Engineer: The target is polynucleotide kinase: MDNFMTNLTVPPGFEDQLNNIAIDFDGVIHTFDKGWNDGTCYGEPIPGSIDAIKKLSKKYKIIIFTAKAKPNRPLVNGKTGIELVKDWLKKYEIFDCIQEITCEKPHANIYIDDRGYRFQNWNDTLREIEDLI

The starting minibinder is: SNYPWRENMRLSVTARNEDGTVTKYEFPDARIKYEERDGELYLIVEADGKTYEFPAKDVGMRIFFPQ

A model of the two together, with the target as the first chain:
Amino acid sequence: MDNFMTNLTVPPGFEDQLNNIAIDFDGVIHTFDKGWNDGTCYGEPIPGSIDAIKKLSKKYKIIIFTAKAKPNRPLVNGKTGIELVKDWLKKYEIFDCIQEITCEKPHANIYIDDRGYRFQNWNDTLREIEDLI
Amino acid sequence: SNYPWRENMRLSVTARNEDGTVTKYEFPDARIKYEERDGELYLIVEADGKTYEFPAKDVGMRIFFPQ
């Protein structure tokens, strides 16, 4: 039926990106009910996220794409956002499944984000967007 | 402020220059630390005996893991 990940071509030197999945952290892997709060990774895993990450990592390279990785983020107890995310991933034993943490949009086959919108065409987008925000 | 050096890692830094251009640095093996200078945060990168300093507000960062 739908086999988009096997049809892609990429610029020379970008071939490893054919298997990348970019996943947001807060609200996708990590619960985020309080928002920023104290800047820590205070949340529990989103139900199913740990098992999903383990399964996906067997076939795909997992990139965590998160605003928590911005360098100009206040340090929390002397730690960066990347270090806090890394500590959390180790706590729940999925750090070994993660290839990269970044605040820059990576080239990936798909982006999994709780505020994502799957684009198909502009007519549908214009009709639907006001009900979704 | 006196934050410790982190352990060596692979990273890339995307730095916005004063003229609006962007320079991308690839560090296959570097250590980093952070310094506060007059209320601003700086990223310090040490690789191959050289030291690079970036205002944290002007950089993006990607950290890669060996797995």

Analyst: All structures and binding effects here are computed, and only experiments could confirm them.

Engineer: What does Q67L do to the binder?

Analyst: Computed binding goes down. Q67, the binder's last residue, hydrogen bonds to the backbone of target F95 and I98, rests against D96, and bonds to Q99 through its own backbone. Leucine only leans on Q99, probably because a hydrocarbon side chain has nothing to offer those polar backbone groups. The starting design remains the template.

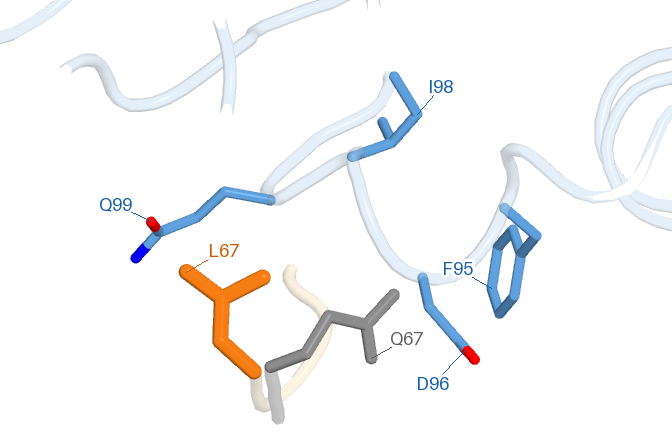
Q67L near target F95, D96, I98 and Q99, with the old side chain in gray, the new one in orange and target residues in blue. In every panel, a dashed line is a polar contact in that particular model; some don't hold up in repeat predictions, and the text doesn't count them.

Engineer: How about K57E together with Q67R?

Analyst: That mutant comes out behind in the prediction. In a binder loop, K57 lies against target N72, which glutamate hardly reaches. R67 keeps the hydrogen bonds to the target's F95 and I98 backbone and adds D96, but loses the bond to Q99. Either mutation could be responsible, and neither is kept.

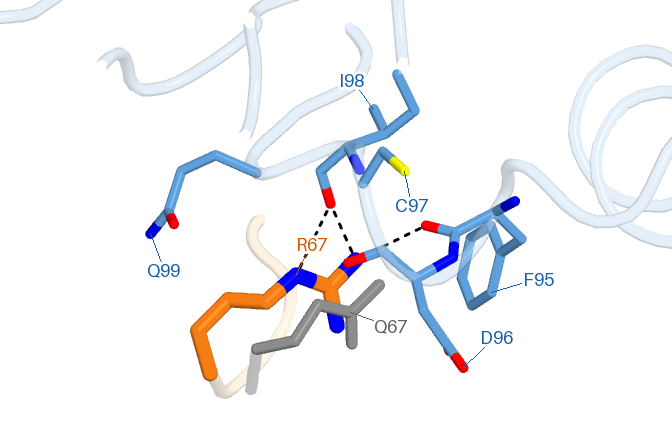
Q67R beside target F95, D96, I98 and Q99.

Engineer: What happens with R62K?

Analyst: It is far less likely to bind, by the model. R62, on the binder's sixth strand, sits against E100 and T102 on a target strand and forms a salt bridge with E100. With lysine, the complex cannot be placed reliably. The charge is the same, so positive charge alone seems insufficient here.

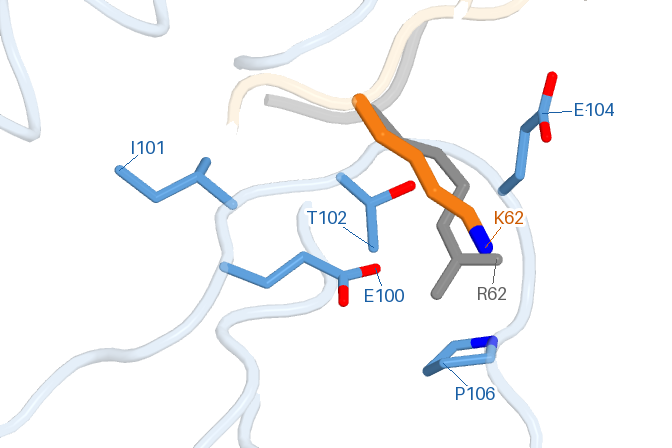
R62K with target E100, I101, T102 and E104.

Engineer: And R62S paired with Q67R?

Analyst: The pair outperforms the template in silico. Serine trades the salt bridge for hydrogen bonds to target E100 and T102, which may suit a short hydroxyl side chain close to that strand. R67 bonds to the target backbone at F95, D96 and I98, while binder T14 loses its hydrogen bond to target E104. This mutant alone cannot divide the credit, but it becomes the template.

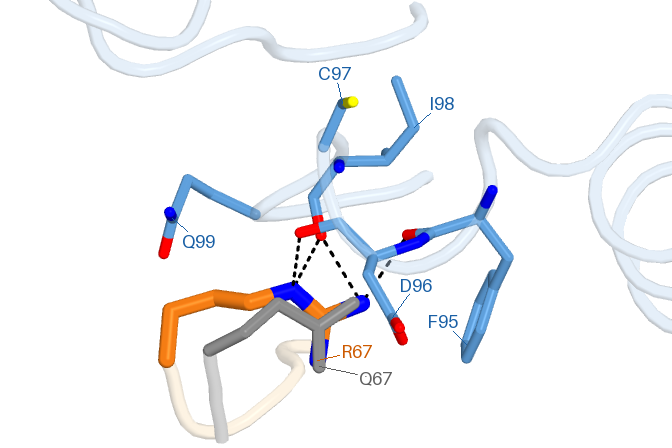
Q67R against the target stretch from F95 to Q99.

Engineer: What do E7Q and F65I do together?

Analyst: They lower computed binding. Binder E7 only grazes target K86, and glutamine makes no lasting contact. F65 nestles among target F95, I98, Q99, E100 and I101; isoleucine keeps the backbone bond to Q99 but loses E100. Binder M61 gains contact with target I82, and binder I63 with K86 and I101, without making up the difference. Losing the ring or the charge could each matter.

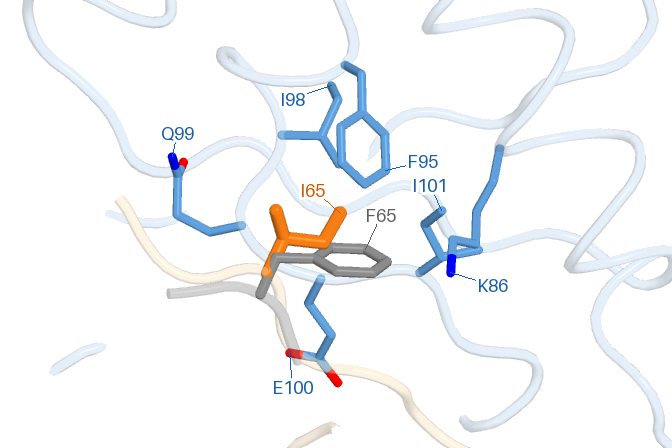
F65I among target K86, F95, I98, Q99, E100 and I101.

Engineer: How does F64L with R67K fare?

Analyst: It falls far behind in the prediction. Leucine still touches target E100, as F64 does. Lysine loses arginine's hydrogen bonds to the target backbone at F95, D96 and I98, retaining only contact with Q99. That is the more visible loss, though F64L may contribute too.

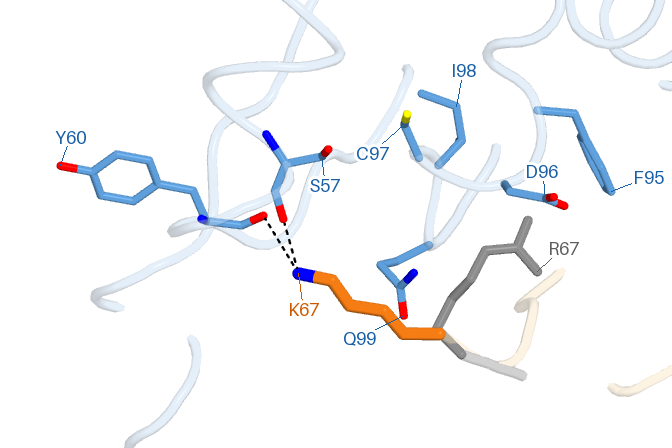
R67K near target F95, D96, I98 and Q99.

Engineer: What about K57Q?

Analyst: Computed binding drops. Glutamine only brushes the target's loop residue N72, where lysine rests firmly. An amide could in principle hydrogen bond to asparagine, but no such bond appears, and lysine's longer reach may be what counts.

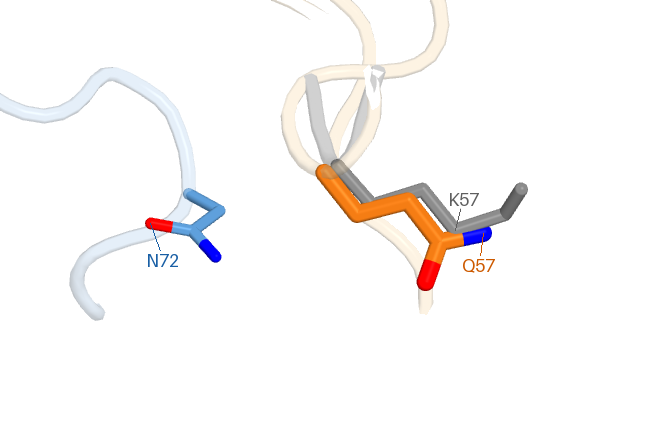
K57Q next to target N72.

Engineer: And K57H?

Analyst: That mutant underperforms by a wide margin in silico. Histidine also scarcely meets target N72, perhaps because a short, rigid ring cannot follow lysine's path. The contacts don't explain why it costs more than glutamine.

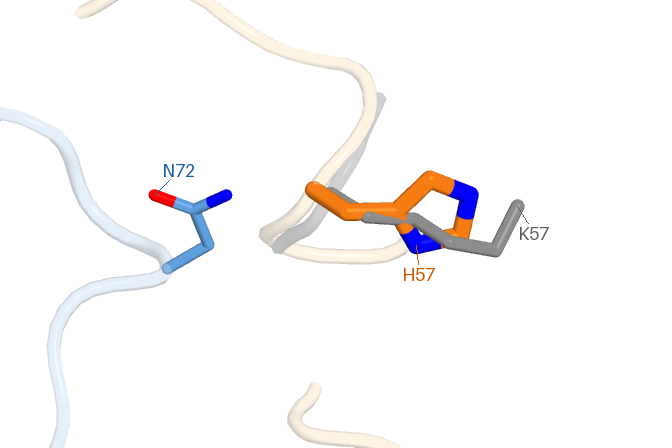
K57H alongside target N72.

Engineer: What comes of combining R6L and F65K?

Analyst: The model makes binding much less likely and gives no dependable arrangement. In the template, binder R6 forms a salt bridge with E83 on a target helix and a hydrogen bond to the backbone of target G78. Leucine's side chain can do neither. F65K, meanwhile, brings a charge to the largely hydrophobic patch around target F95, I98 and I101. Either could plausibly upset the interface.

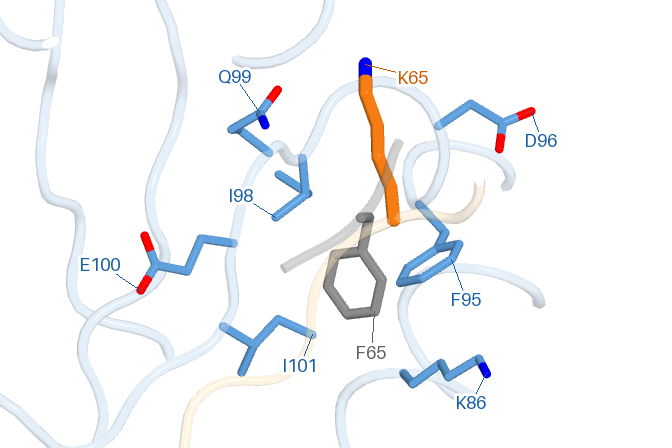
F65K with target K86, F95, I98 and I101.

Engineer: Where does S62E land?

Analyst: Far behind the template in the prediction, with no trustworthy placement on the target. Serine hydrogen bonds to target E100 and T102. Glutamate would put a longer, negative side chain beside E100 and near E104, so repulsion is a reasonable guess.

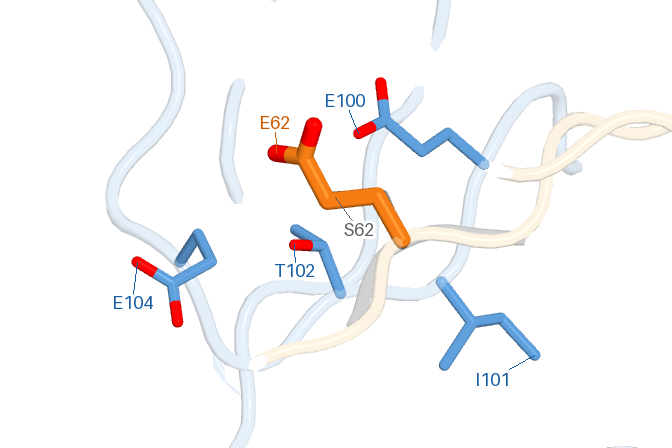
S62E laid onto the template's pose, near target E100, T102 and E104.

Engineer: What if S62R puts the arginine back?

Analyst: Computed binding goes down sharply. Arginine restores the salt bridge with target E100 and touches T102 and E104, and binder T14 regains its bond to E104. Yet serine's hydrogen bonds are gone, and they appear to be worth more. Since R67 is present in both designs, this isolates a benefit of serine at 62.

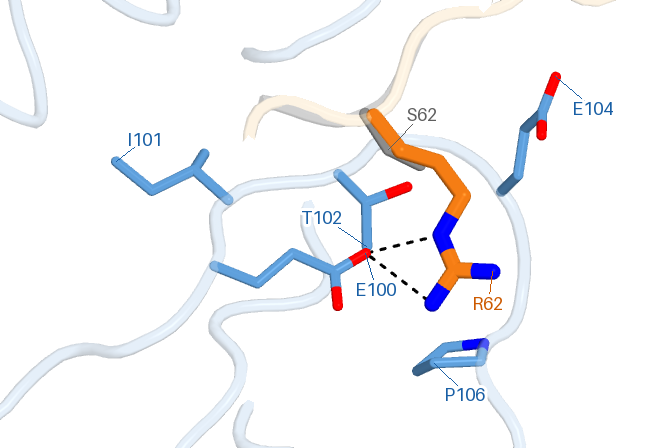
S62R facing target E100, T102 and E104.

Engineer: How does K57L compare?

Analyst: It underperforms heavily in silico. Leucine makes only glancing contact with target N72, like the other replacements at this position. A hydrophobic side chain is evidently no substitute, which suggests that lysine's length, its charge or both are useful.

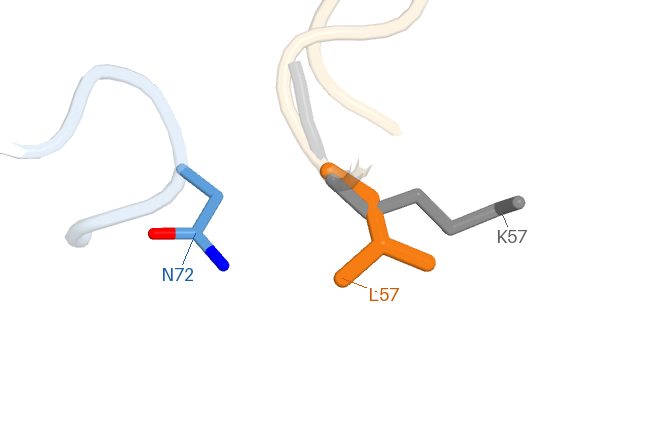
K57L beside target N72.

Engineer: What is the effect of A56V?

Analyst: The mutant is much less likely to bind, by the model. A56, in the same binder loop as K57, tucks against target P71 and N72. With valine, the prediction settles on no convincing pose. There may be too little room for a branched side chain, or the binder loop may tolerate it poorly.

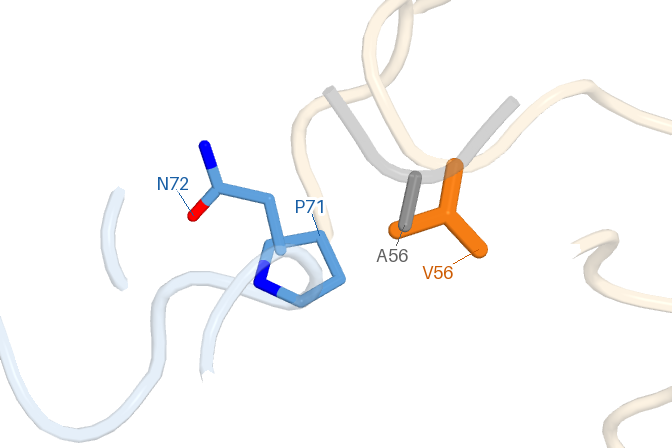
A56V at target P71 and N72.

Engineer: And R67L?

Analyst: It comes out behind in the prediction. Leucine touches only target Q99, giving up arginine's hydrogen bonds to the backbone of F95, D96 and I98. This echoes Q67L and supports the idea that the position needs a hydrogen bond donor.

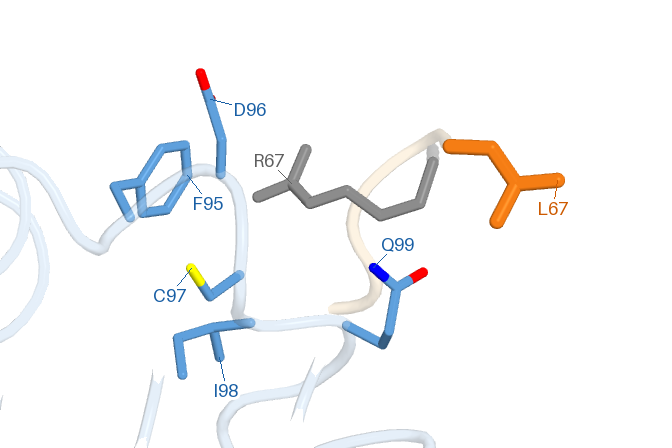
R67L by target F95, D96, I98 and Q99.

Engineer: What does I63V do?

Analyst: Computed binding goes up. On the binder's sixth strand, valine keeps both the contact with target I82 and the backbone pairing with target I101, so the contacts don't explain the gain. Valine is still branched and well suited to a strand, and being one carbon smaller may ease the fit. V63 joins S62 and R67 in the template.

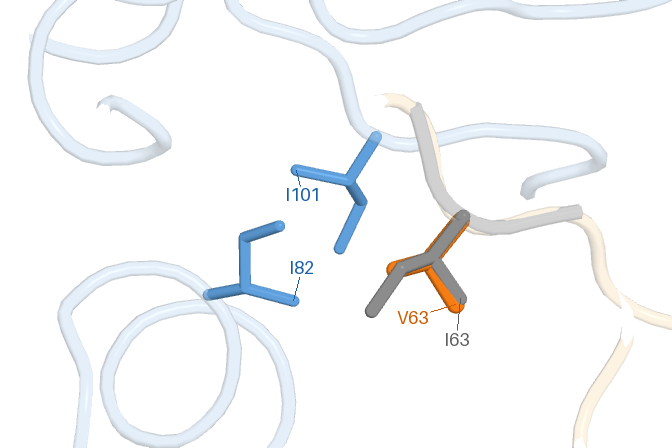
I63V with target I82 and I101.

Engineer: How does R67N turn out?

Analyst: It outperforms the template in silico. Asparagine drops arginine's hydrogen bond to target D96 but still touches that residue, keeps the bonds to the F95 and I98 backbone, and restores the bond from its own backbone to target Q99. This is the pattern the original glutamine makes. A compact amide may let side chain and backbone engage together, and N67 is carried into the template.

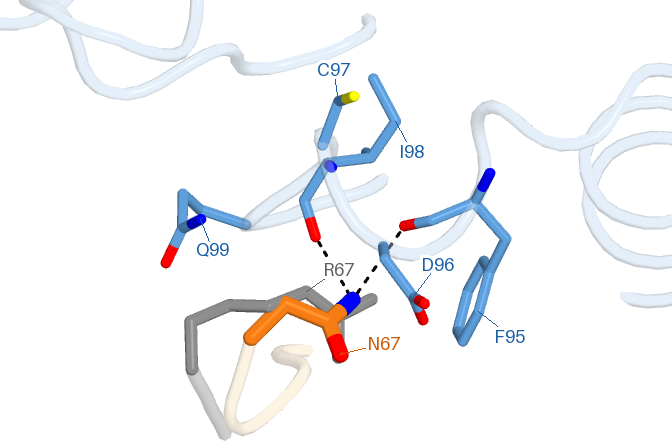
R67N near target F95, D96, I98 and Q99.

Engineer: What about S62G?

Analyst: Computed binding falls steeply. Without the hydroxyl, the hydrogen bonds to target E100 and T102 disappear, and glycine merely skims E100, I101 and T102. Binder L41 also loses contact with target L75. Smallness alone therefore seems not to be serine's advantage, and glycine may loosen the strand as well. S62 stays.

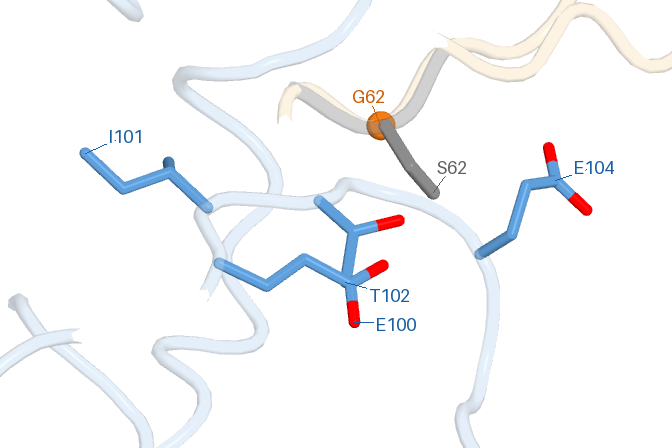
S62G opposite target E100, I101 and T102.

Engineer: Which design is best overall?

Analyst: The one carrying R62S, I63V and Q67N, which comes out far ahead of the start in the prediction and has a confidently modelled interface: SNYPWRENMRLSVTARNEDGTVTKYEFPDARIKYEERDGELYLIVEADGKTYEFPAKDVGMSVFFPN

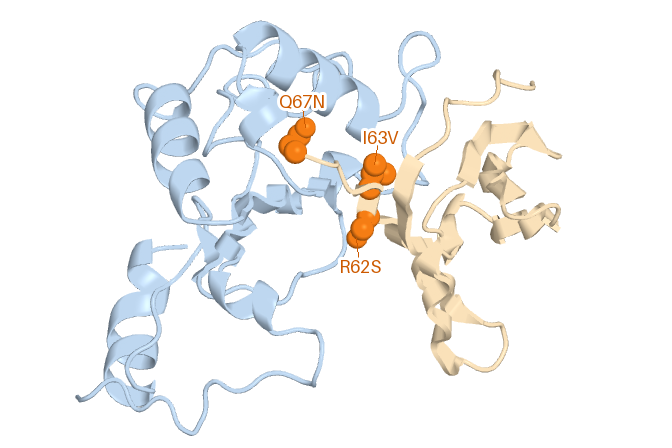
The final complex, with the target in pale blue, the binder in pale orange and the side chains that differ from the start as orange spheres.

Engineer: What does this target want from a binder?

Analyst: The predictions favor a binder strand running along target Q99 to C103, held by backbone hydrogen bonds from M61, V63 and F65. On that strand they favor serine at 62, bonding to target E100 and T102, and valine over isoleucine at 63, against target I82. At 67 they favor a polar side chain that reaches the target backbone at F95 and I98, with asparagine ahead of arginine.

Against the target's P71 and N72 loop, they favor a small alanine at 56 and lysine at 57. The best design also retains binder R6 at target G78 and E83, F64 at E100, and F65 in the hydrophobic patch, though these are only ever changed in pairs, so their individual worth is uncertain. Binder Y3, Y34 and L41 cover target L75, G78 and T80 and are untested.

The predictions disfavor long charged side chains or glycine at 62, valine at 56, glutamine, histidine or leucine at 57, and leucine at 67. Even near this target's acidic residues, well-placed neutral hydrogen bonds can be predicted to serve better than a positive charge.